User: The target is a DUF5655 domain-containing protein from Eubacteriales.

Target sequence: MDETQTLALLAFFDGRPEEAALARALLGGILLALPETQVQVQKTQITLKHRHVFAALSLPRRSRDRKDHKLTLTLGLAHRLDSPRVDIATEPYPGRWTHHLLVSTPEDLDGQLLAWLQEAYAFAQSKR

Starting nanobody, numbered sequentially along the chain: QVQLVESGGGLVQPGGSLRLSCAASGFTVGDYIMAWFRQAPGKEREGVSWLAPYVDLTTYVDSVKDRFTISRHNANNTVYLQMNMLKPEDTAIYYCAANFDVFNPRSPEAYDYWGQGTQVTVSS

The two are predicted to dock like this:
Amino acid sequence: MDETQTLALLAFFDGRPEEAALARALLGGILLALPETQVQVQKTQITLKHRHVFAALSLPRRSRDRKDHKLTLTLGLAHRLDSPRVDIATEPYPGRWTHHLLVSTPEDLDGQLLAWLQEAYAFAQSKR
Amino acid sequence: QVQLVESGGGLVQPGGSLRLSCAASGFTVGDYIMAWFRQAPGKEREGVSWLAPYVDLTTYVDSVKDRFTISRHNANNTVYLQMNMLKPEDTAIYYCAANFDVFNPRSPEAYDYWGQGTQVTVSS
């Protein structure tokens, strides 16, 4: 049992029970779909690794999104996603795109988001 | 307080079908990872199928993929395992389990609550 990560998750969301519940639901679905994922709770983000980081959960930067108890899901792909669900997309290196998506409910982890996460997971595994 | 009660096991011929039920009390099945595990005589308990909280995301061990289907009925607070095309190697005690901790959901040690088990016997 990963008691240290469980306690770190509680501390990460201290005073934010709605965000904690959302994160637990998202992590549960992701870990079932992508079982070799390694989760690490850090100071400002919860990283998801498959050899390399493929995704992360964090608190949103905008005040309005925090007030709505949203989370930011960040995922890395070899290409830009063309979707209204993407809040911010950047290309810090050629052929490496970082996408930020706002997540509001567990149901946001749908077939489309899972497909993007599966692609990011495979991309992270293939990196040198 | 928290209880899981399995039912629906029995003796079936190869190629047959069974539907297992897991009636839960003390929590809402839709809020947690729910799973079926099985244990054959002389073997360690192994995962069979898992169901994510809130969404209809399911996953299966390779040996039962396309033959078994996990589902839930939130109105009855019950999780099901539909088992089709049963084989002798599916013979085992089947356990329903609930994971309140998100980490390591494929490991039986991640599961906080277990039912008593229901026997499935596939006999030629």
């Amino acid at each position: 049992m990963d008691e240290t990560q469980t306690l770190a998750l509680l501390a990460f969301f201290d005073g934010r029970p709605e965000e904690a519940a959302l994160a637990r639901a998202l992590l549960g679905g992701i870990l079932l779909a992508l079982p070799e994922t390694q989760v690490q709770v850090q100071k400002t983000q919860i990283t998801l690794k498959h050899r390399h980081v493929f995704a992360a959960l964090s608190l949103p930067r905008r005040s309005r999104d925090r007030k709505d108890h949203k989370l930011t899901l960040t995922l890395g792909l070899a290409h830009r996603l063309d979707s209204p669900r993407v809040d911010i997309a950047t290309e810090p290196y050629p052929g490496r795109w970082t996408h930020h998506l706002l997540v509001s409910t567990p149901e946001d982890l749908d077939g489309q988001l899972l497909a993007w996460l599966q692609e990011a997971y495979a991309f992270a595994q293939s990196k040198r | 307080q928290v209880q899981l009660v399995e039912s629906g096991g029995g003796l079936v011929q190869p190629g047959g079908s069974l539907r297992l039920s897991c009636a839960a009390s003390g929590f809402t099945v839709g809020d947690y990872i729910m799973a079926w595990f099985r244990q054959a005589p002389g073997k360690e308990r192994e995962g069979v199928s898992w169901l994510a909280p809130y969404v209809d995301l399911t996953t299966y061990v390779d040996s039962v993929k396309d033959r078994f289907t996990i589902s839930r009925h939130n109105a009855n607070n019950t999780v099901y395992l539909q088992m089709n095309m049963l084989k002798p190697e599916d013979t085992a005690i089947y356990y329903c389990a609930a994971n309140f901790d998100v980490f390591n959901p494929r490991s039986p040690e991640a599961y906080d609550y277990w039912g008593q088990g229901t026997q499935v016997t596939v006999s030629s």

Model: All structures here are computed models of target and binder together, so every outcome is predicted rather than measured.

User: What does Tyr54→Gly + Leu57→Ile + Thr59→Asn do to the binder?

Model: Predicted affinity decreases sharply. In the parent sequence, these CDR2 residues lie against the target: Tyr54 on Ala25 and Pro106, Leu57 on Leu114, and Thr59 on Leu32. The variant has no reliable placement, so there are no new contacts to compare, and no single mutation can be blamed.

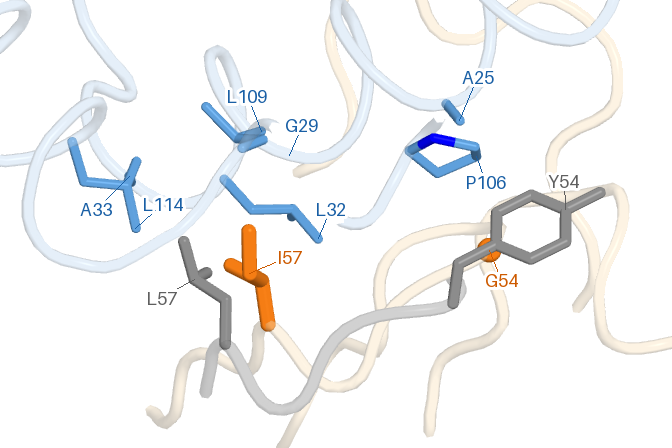
Leu57→Ile and Tyr54→Gly, with old side chains gray, new ones orange, and target residues, including Ala25, Pro106 and Leu114, blue. Dashes in these pictures mark polar contacts in a single prediction; a bond that most other predictions lack is treated as absent in the text.

User: How about Leu57→Ile + Phe103→Asn + Asn104→Tyr?

Model: It ranks far worse. In the parent's CDR3, Phe103 nestles among target Asp2, Gln5, Thr6, Leu9 and Val39, while Asn104 only grazes Asp2. The variant cannot be placed with confidence. Trading a well-packed aromatic ring for a small polar amide is a plausible cause, though this trial does not isolate it.

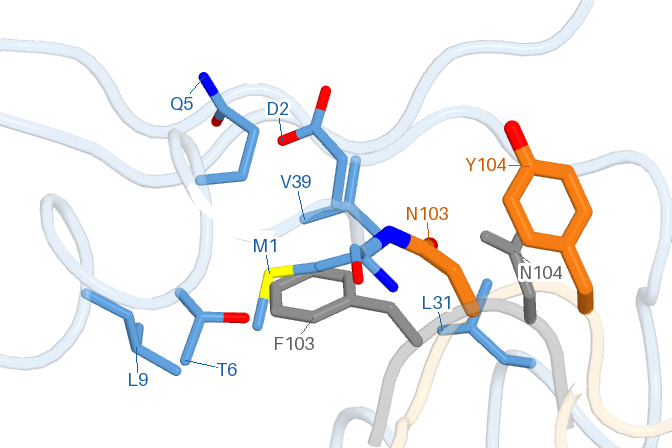
Phe103→Asn and Asn104→Tyr near target Asp2, Gln5, Thr6, Leu9 and Val39.

User: And Thr59→Trp alone?

Model: It comes out far behind in the prediction. The binder's small threonine rests against Leu32 on a target helix, and with tryptophan no dependable complex emerges. The indole may be too bulky for this spot.

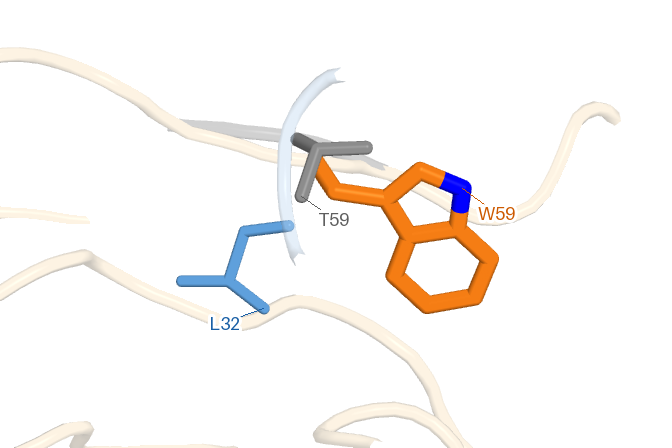
Thr59→Trp beside target Leu32, with the variant laid onto the parent's pose.

User: What happens with Pro105→Val?

Model: The predicted effect is strongly negative. Pro105 in CDR3 sits against target Leu31 and Leu32, whereas the valine variant finds no convincing fit. Valine is also nonpolar, which suggests that proline's ring shape or its restraint on the loop backbone matters.

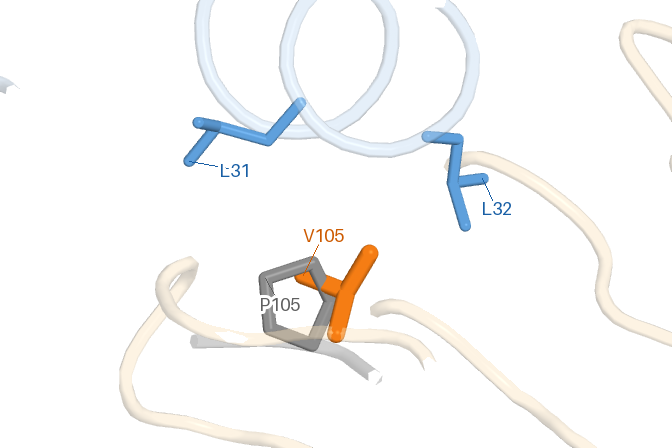
Pro105→Val beside target Leu31 and Leu32.

User: What about Leu51→Asp + Glu109→Phe?

Model: The pair underperforms badly in silico. Binder Leu51 only brushes target Leu32, and binder Glu109 has no consistent partner, so the contacts do not explain why the variant lacks a clear binding position.

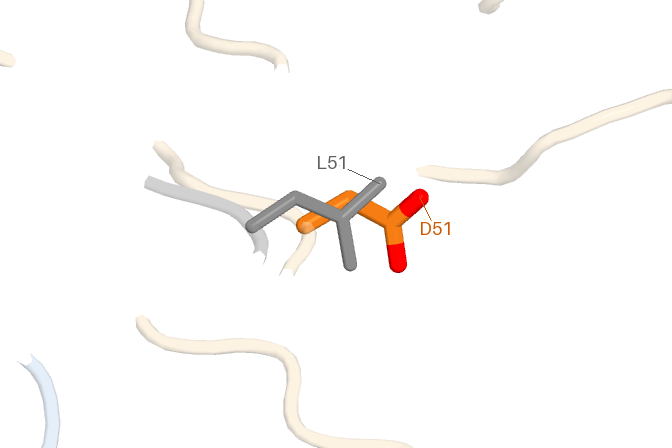
Leu51→Asp, with no target residue close enough to be drawn.

User: What does Leu57→Ile do by itself?

Model: Predicted affinity increases, and this becomes the parent sequence. Leucine contacts target Leu114; isoleucine keeps that contact and adds target Gly29 and Leu109. Moving the branch closer to the backbone appears to fit the same hydrophobic bulk more snugly against this patch, where glycine leaves room on the helix surface.

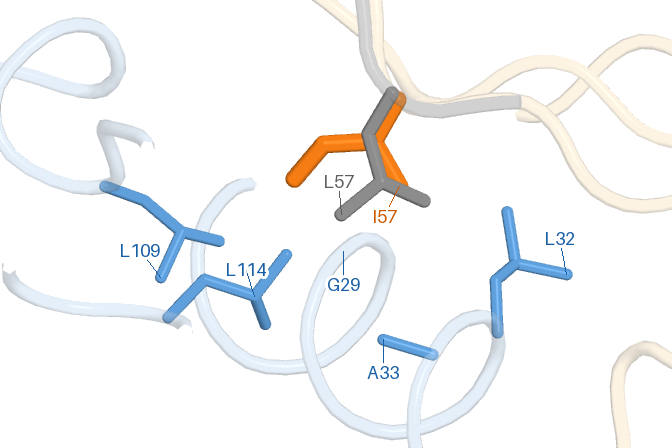
Leu57→Ile among target Gly29, Leu109 and Leu114.

User: How does Pro105→Thr + Pro108→Ala compare with that parent?

Model: It ranks much worse. Binder Pro105 lies on target Leu31 and Leu32, binder Pro108 makes no steady contact, and the variant's placement is uncertain. Given the valine result, losing Pro105 is the likelier cause, although either mutation could loosen CDR3.

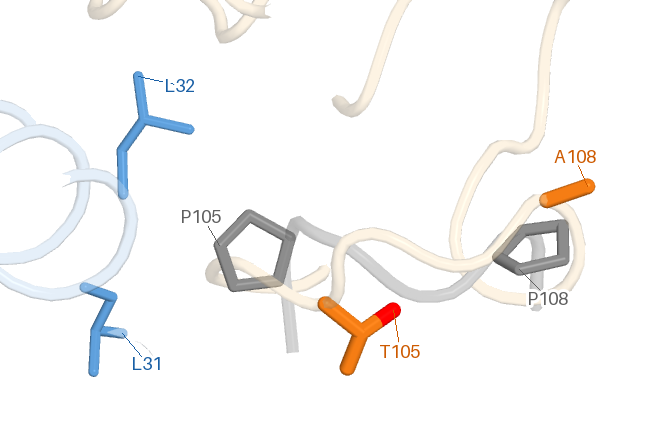
Pro105→Thr and Pro108→Ala with target Leu31 and Leu32.

User: And Ile33→Glu + Ile57→Phe + Thr59→Ile?

Model: This comes out behind in the prediction. In the parent, Ile33 of CDR1 meets target Gly28 and Leu32, with Ile57 and Thr59 covering adjoining surface. The variant docks differently: Glu33 hydrogen-bonds to target Tyr93, Phe57 lies against target Tyr93 and Pro94, and Ile59 also meets Tyr93. Added charge and bulk may suit the original nonpolar patch poorly.

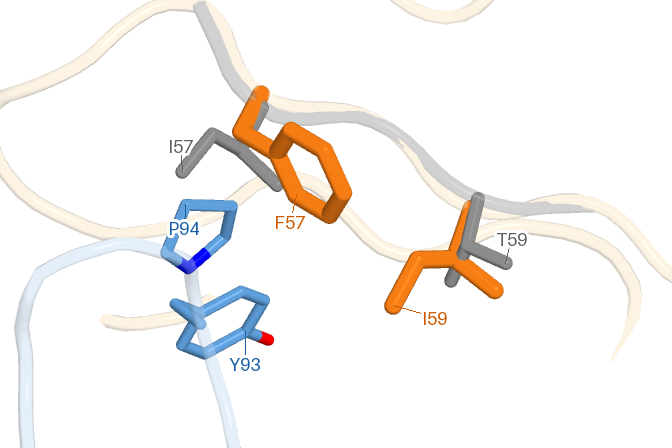
Ile57→Phe and Thr59→Ile near target Tyr93 and Pro94, with the old binder laid onto the new pose.

User: What comes of Thr59→Leu + Val102→Asp + Pro105→Trp?

Model: Predicted affinity decreases steeply. The parent's Val102 contacts target Arg24 and Leu27, while its Thr59 and Pro105 both touch target Leu32. No trustworthy complex is modelled for the variant. Aspartate could in principle pair with arginine, but it would also put charge beside a leucine, and the other mutations enlarge two compact contact residues.

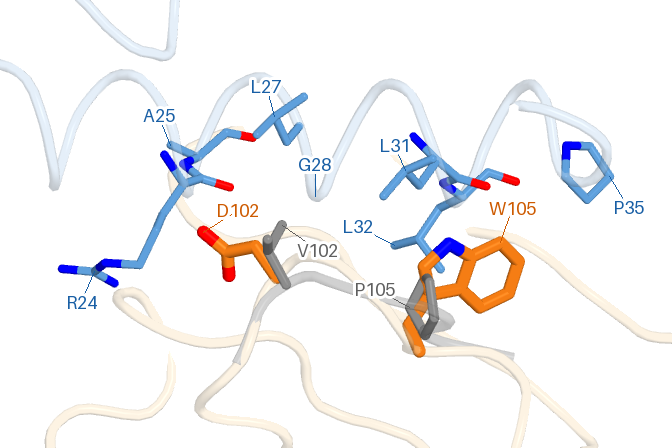
Val102→Asp and Pro105→Trp laid onto the parent's pose, near target Arg24, Leu27, Leu31 and Leu32.

User: How does Ala52→Asp + Asp101→Glu + Val102→Tyr fare?

Model: It underperforms by a wide margin in silico. Binder Ala52 skims target Gly29 and Leu32, binder Asp101 touches target Met1, and binder Val102 sits against target Arg24 and Leu27. The variant has no well-defined position. A charge near nonpolar surface or a large ring at 102 could each be responsible.

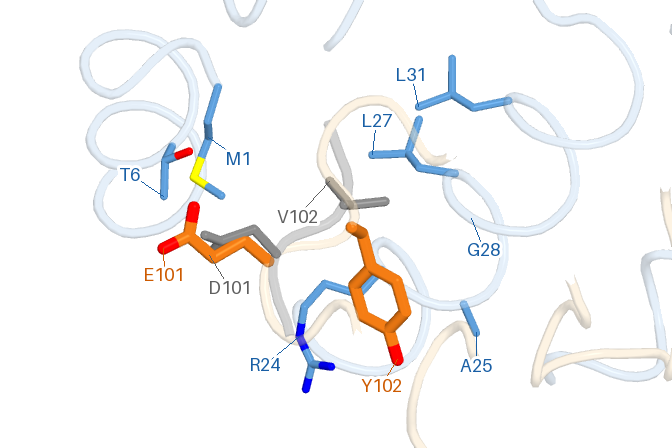
Val102→Tyr and Asp101→Glu laid onto the parent's pose, near target Met1, Thr6, Arg24 and Leu27.

User: What about Leu51→His + Tyr54→Gly + Asp101→Asn?

Model: It ranks better and becomes the parent sequence. His51, like leucine, hardly reaches target Leu32. Gly54 gives up tyrosine's packing against target Ala25 and Pro106, and Asn101 contacts target Thr6 instead of Met1. Elsewhere, the backbone of binder Asp31 gains a hydrogen bond to target Arg24, while binder Val55 loses its contact with target Glu107.

The loops may be settling differently, but no one mutation earns the credit. Since Gly54 and Ile57 are both tolerated here, suspicion for the first trial falls on Thr59→Asn.

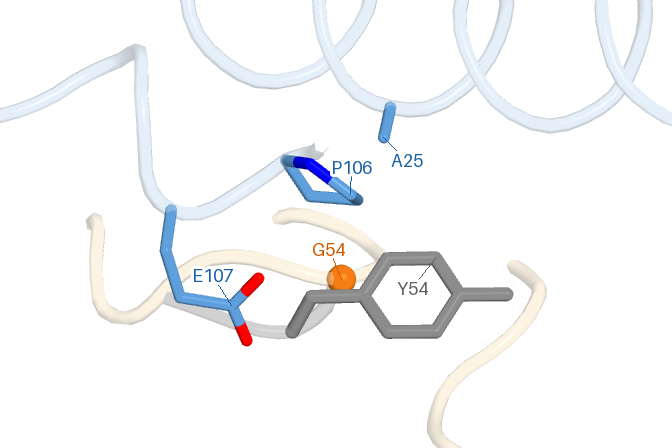
Tyr54→Gly near target Ala25, Pro106 and Glu107.

User: What is the effect of Ile57→Phe + Thr59→Ser + Arg106→Ile?

Model: The predicted effect is heavily negative. The parent's Ile57 fits against target Gly29, Leu109 and Leu114, and its Thr59 against target Leu32. Its Arg106 hydrogen-bonds to that leucine's backbone and touches target Pro35. The variant cannot be reliably positioned. Phenylalanine may crowd its site, serine lacks threonine's methyl group, and isoleucine's side chain cannot donate a hydrogen bond, so all three are suspects.

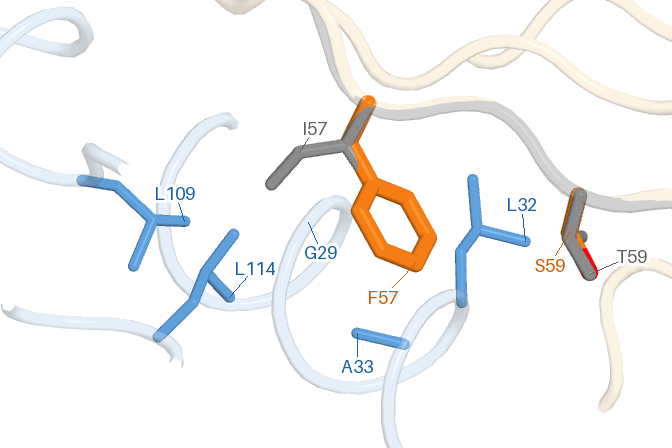
Ile57→Phe and Thr59→Ser laid onto the parent's pose, near target Gly29, Leu32, Leu109 and Leu114.

User: And Phe100→Trp?

Model: It comes out far behind in the prediction. Phe100 in CDR3 only grazes target Arg24. With tryptophan, the binder moves to another site, where Trp100 lies against target His52, Arg96, Phe123 and Lys127 and its backbone hydrogen-bonds to Arg96. The larger ring may not fit the original interface with these neighbors.

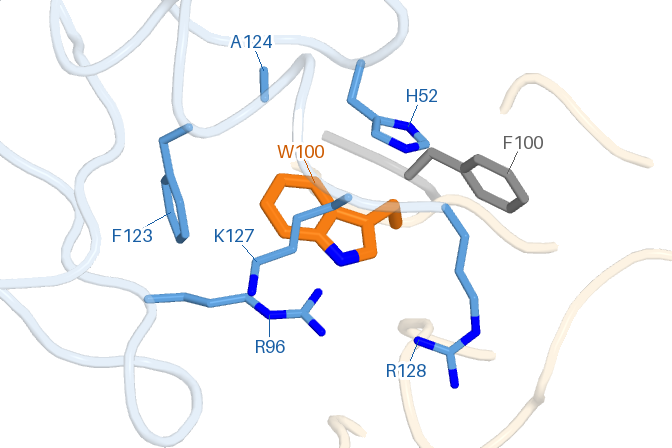
Phe100→Trp near target His52, Arg96, Phe123 and Lys127, with the old binder laid onto the new pose.

User: How about Ile33→Leu + Phe100→Trp + Asn104→Lys?

Model: This outperforms the parent sequence in silico and replaces it. Trp100 now rests on target Arg24 and hydrogen-bonds to it through the binder backbone. Lys104 forms a salt bridge with target Asp2, which asparagine scarcely reaches, and Leu33 touches the target only lightly, as isoleucine does in the parent. Binder Phe103 gains target Leu27, while binder Pro105 and Arg106 lose their packing against target Leu31 and Pro35, respectively.

Tryptophan's effect therefore depends on context. Leu33 may accommodate the ring, or the new charge pair may hold the binder at this site, but the trial cannot separate the two.

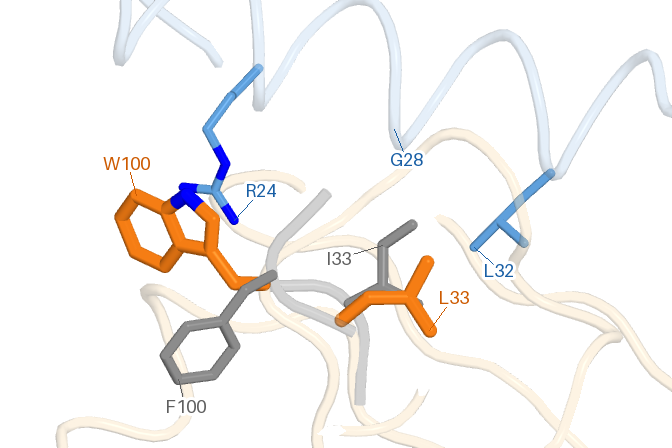
Phe100→Trp and Ile33→Leu near target Arg24, Gly28 and Leu32.

User: What does Val55→Gly + Asn101→Asp do?

Model: Predicted affinity increases, and both mutations enter the parent sequence. Gly55 gives up valine's packing against target Pro106 and Leu109, and the restored Asp101 loses asparagine's hydrogen bond to the backbone of target Asp2.

The gains lie elsewhere: binder Leu33 settles on target Leu32, binder Phe103 reaches target Leu31, and binder Arg106 hydrogen-bonds to the Leu32 backbone. Meanwhile, binder Ile57 and Phe103 lose target Leu114 and Leu9, respectively. A closer fit around Leu31 and Leu32 may outweigh the losses.

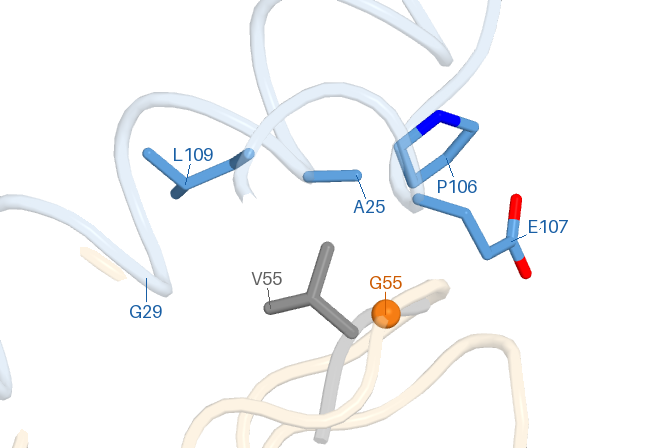
Val55→Gly near target Pro106, Glu107 and Leu109.

User: What happens with Val102→Tyr?

Model: It ranks far worse. Binder Val102 tucks against target Arg24 and Gly28, and the tyrosine variant yields no credible complex. Glycine lets a compact side chain come close to the helix, probably leaving too little room for a phenol ring.

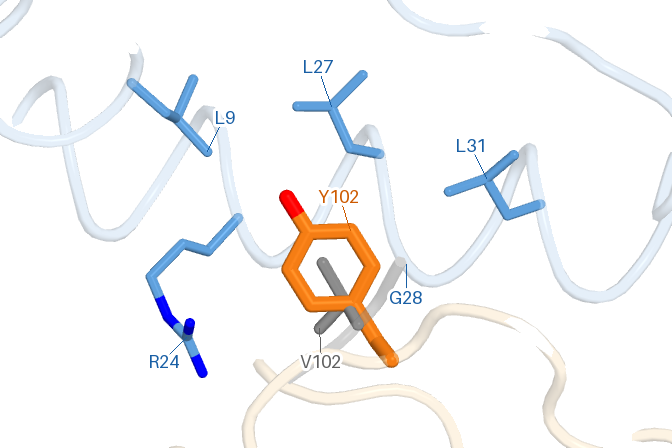
Val102→Tyr near target Arg24, Leu27, Gly28 and Leu31.

User: Which design is best overall?

Model: The one from the Val55→Gly + Asn101→Asp trial, which ranks far better than the start and has a confidently predicted interface. Relative to the start, it carries Ile33→Leu + Leu51→His + Tyr54→Gly + Val55→Gly + Leu57→Ile + Phe100→Trp + Asn104→Lys.

Its sequence: QVQLVESGGGLVQPGGSLRLSCAASGFTVGDYLMAWFRQAPGKEREGVSWHAPGGDITTYVDSVKDRFTISRHNANNTVYLQMNMLKPEDTAIYYCAANWDVFKPRSPEAYDYWGQGTQVTVSS

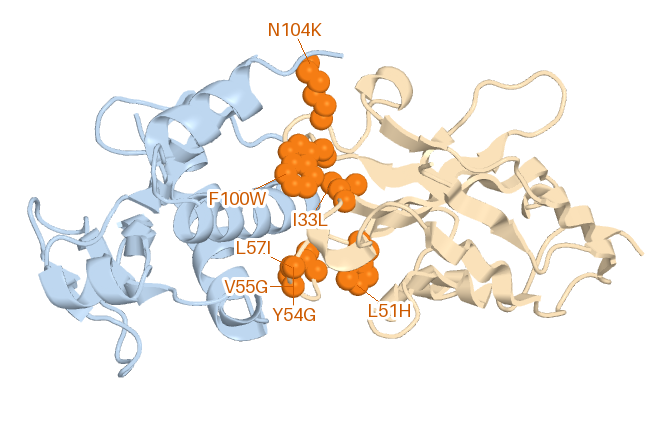
The whole final complex, with the target pale blue, the binder pale orange, and side chains that differ from the start as orange spheres.

User: So what does this target want from a binder?

Model: The predictions favor close, largely nonpolar cover of the target's helical surface from Arg24 to Leu32. Binder Leu33, Trp50, Thr59 and Pro105 surround target Leu32, and binder Arg106 hydrogen-bonds to its backbone. Compact branched side chains suit binder positions 57 and 102: isoleucine against target Gly29 and Leu109, and valine against target Arg24 and Gly28. The binder's aromatic Phe103 lies among target Gln5, Thr6, Leu27, Leu31 and Val39.

The favored design also engages two target charges. Asp2 pairs with binder Lys104, and Arg24 bonds to the backbones of binder Asp31 and Trp100, although that tryptophan is favored only alongside Leu33 and Lys104. Binder positions 54 and 55 can do without side chains.

The predictions argue against large rings at binder positions 59 and 102 and against replacing Pro105. Less certainly, because the evidence comes from combined mutations, they disfavor other replacements for Thr59, phenylalanine at 57, a small polar residue at 103, and acidic side chains facing the nonpolar part of the helix.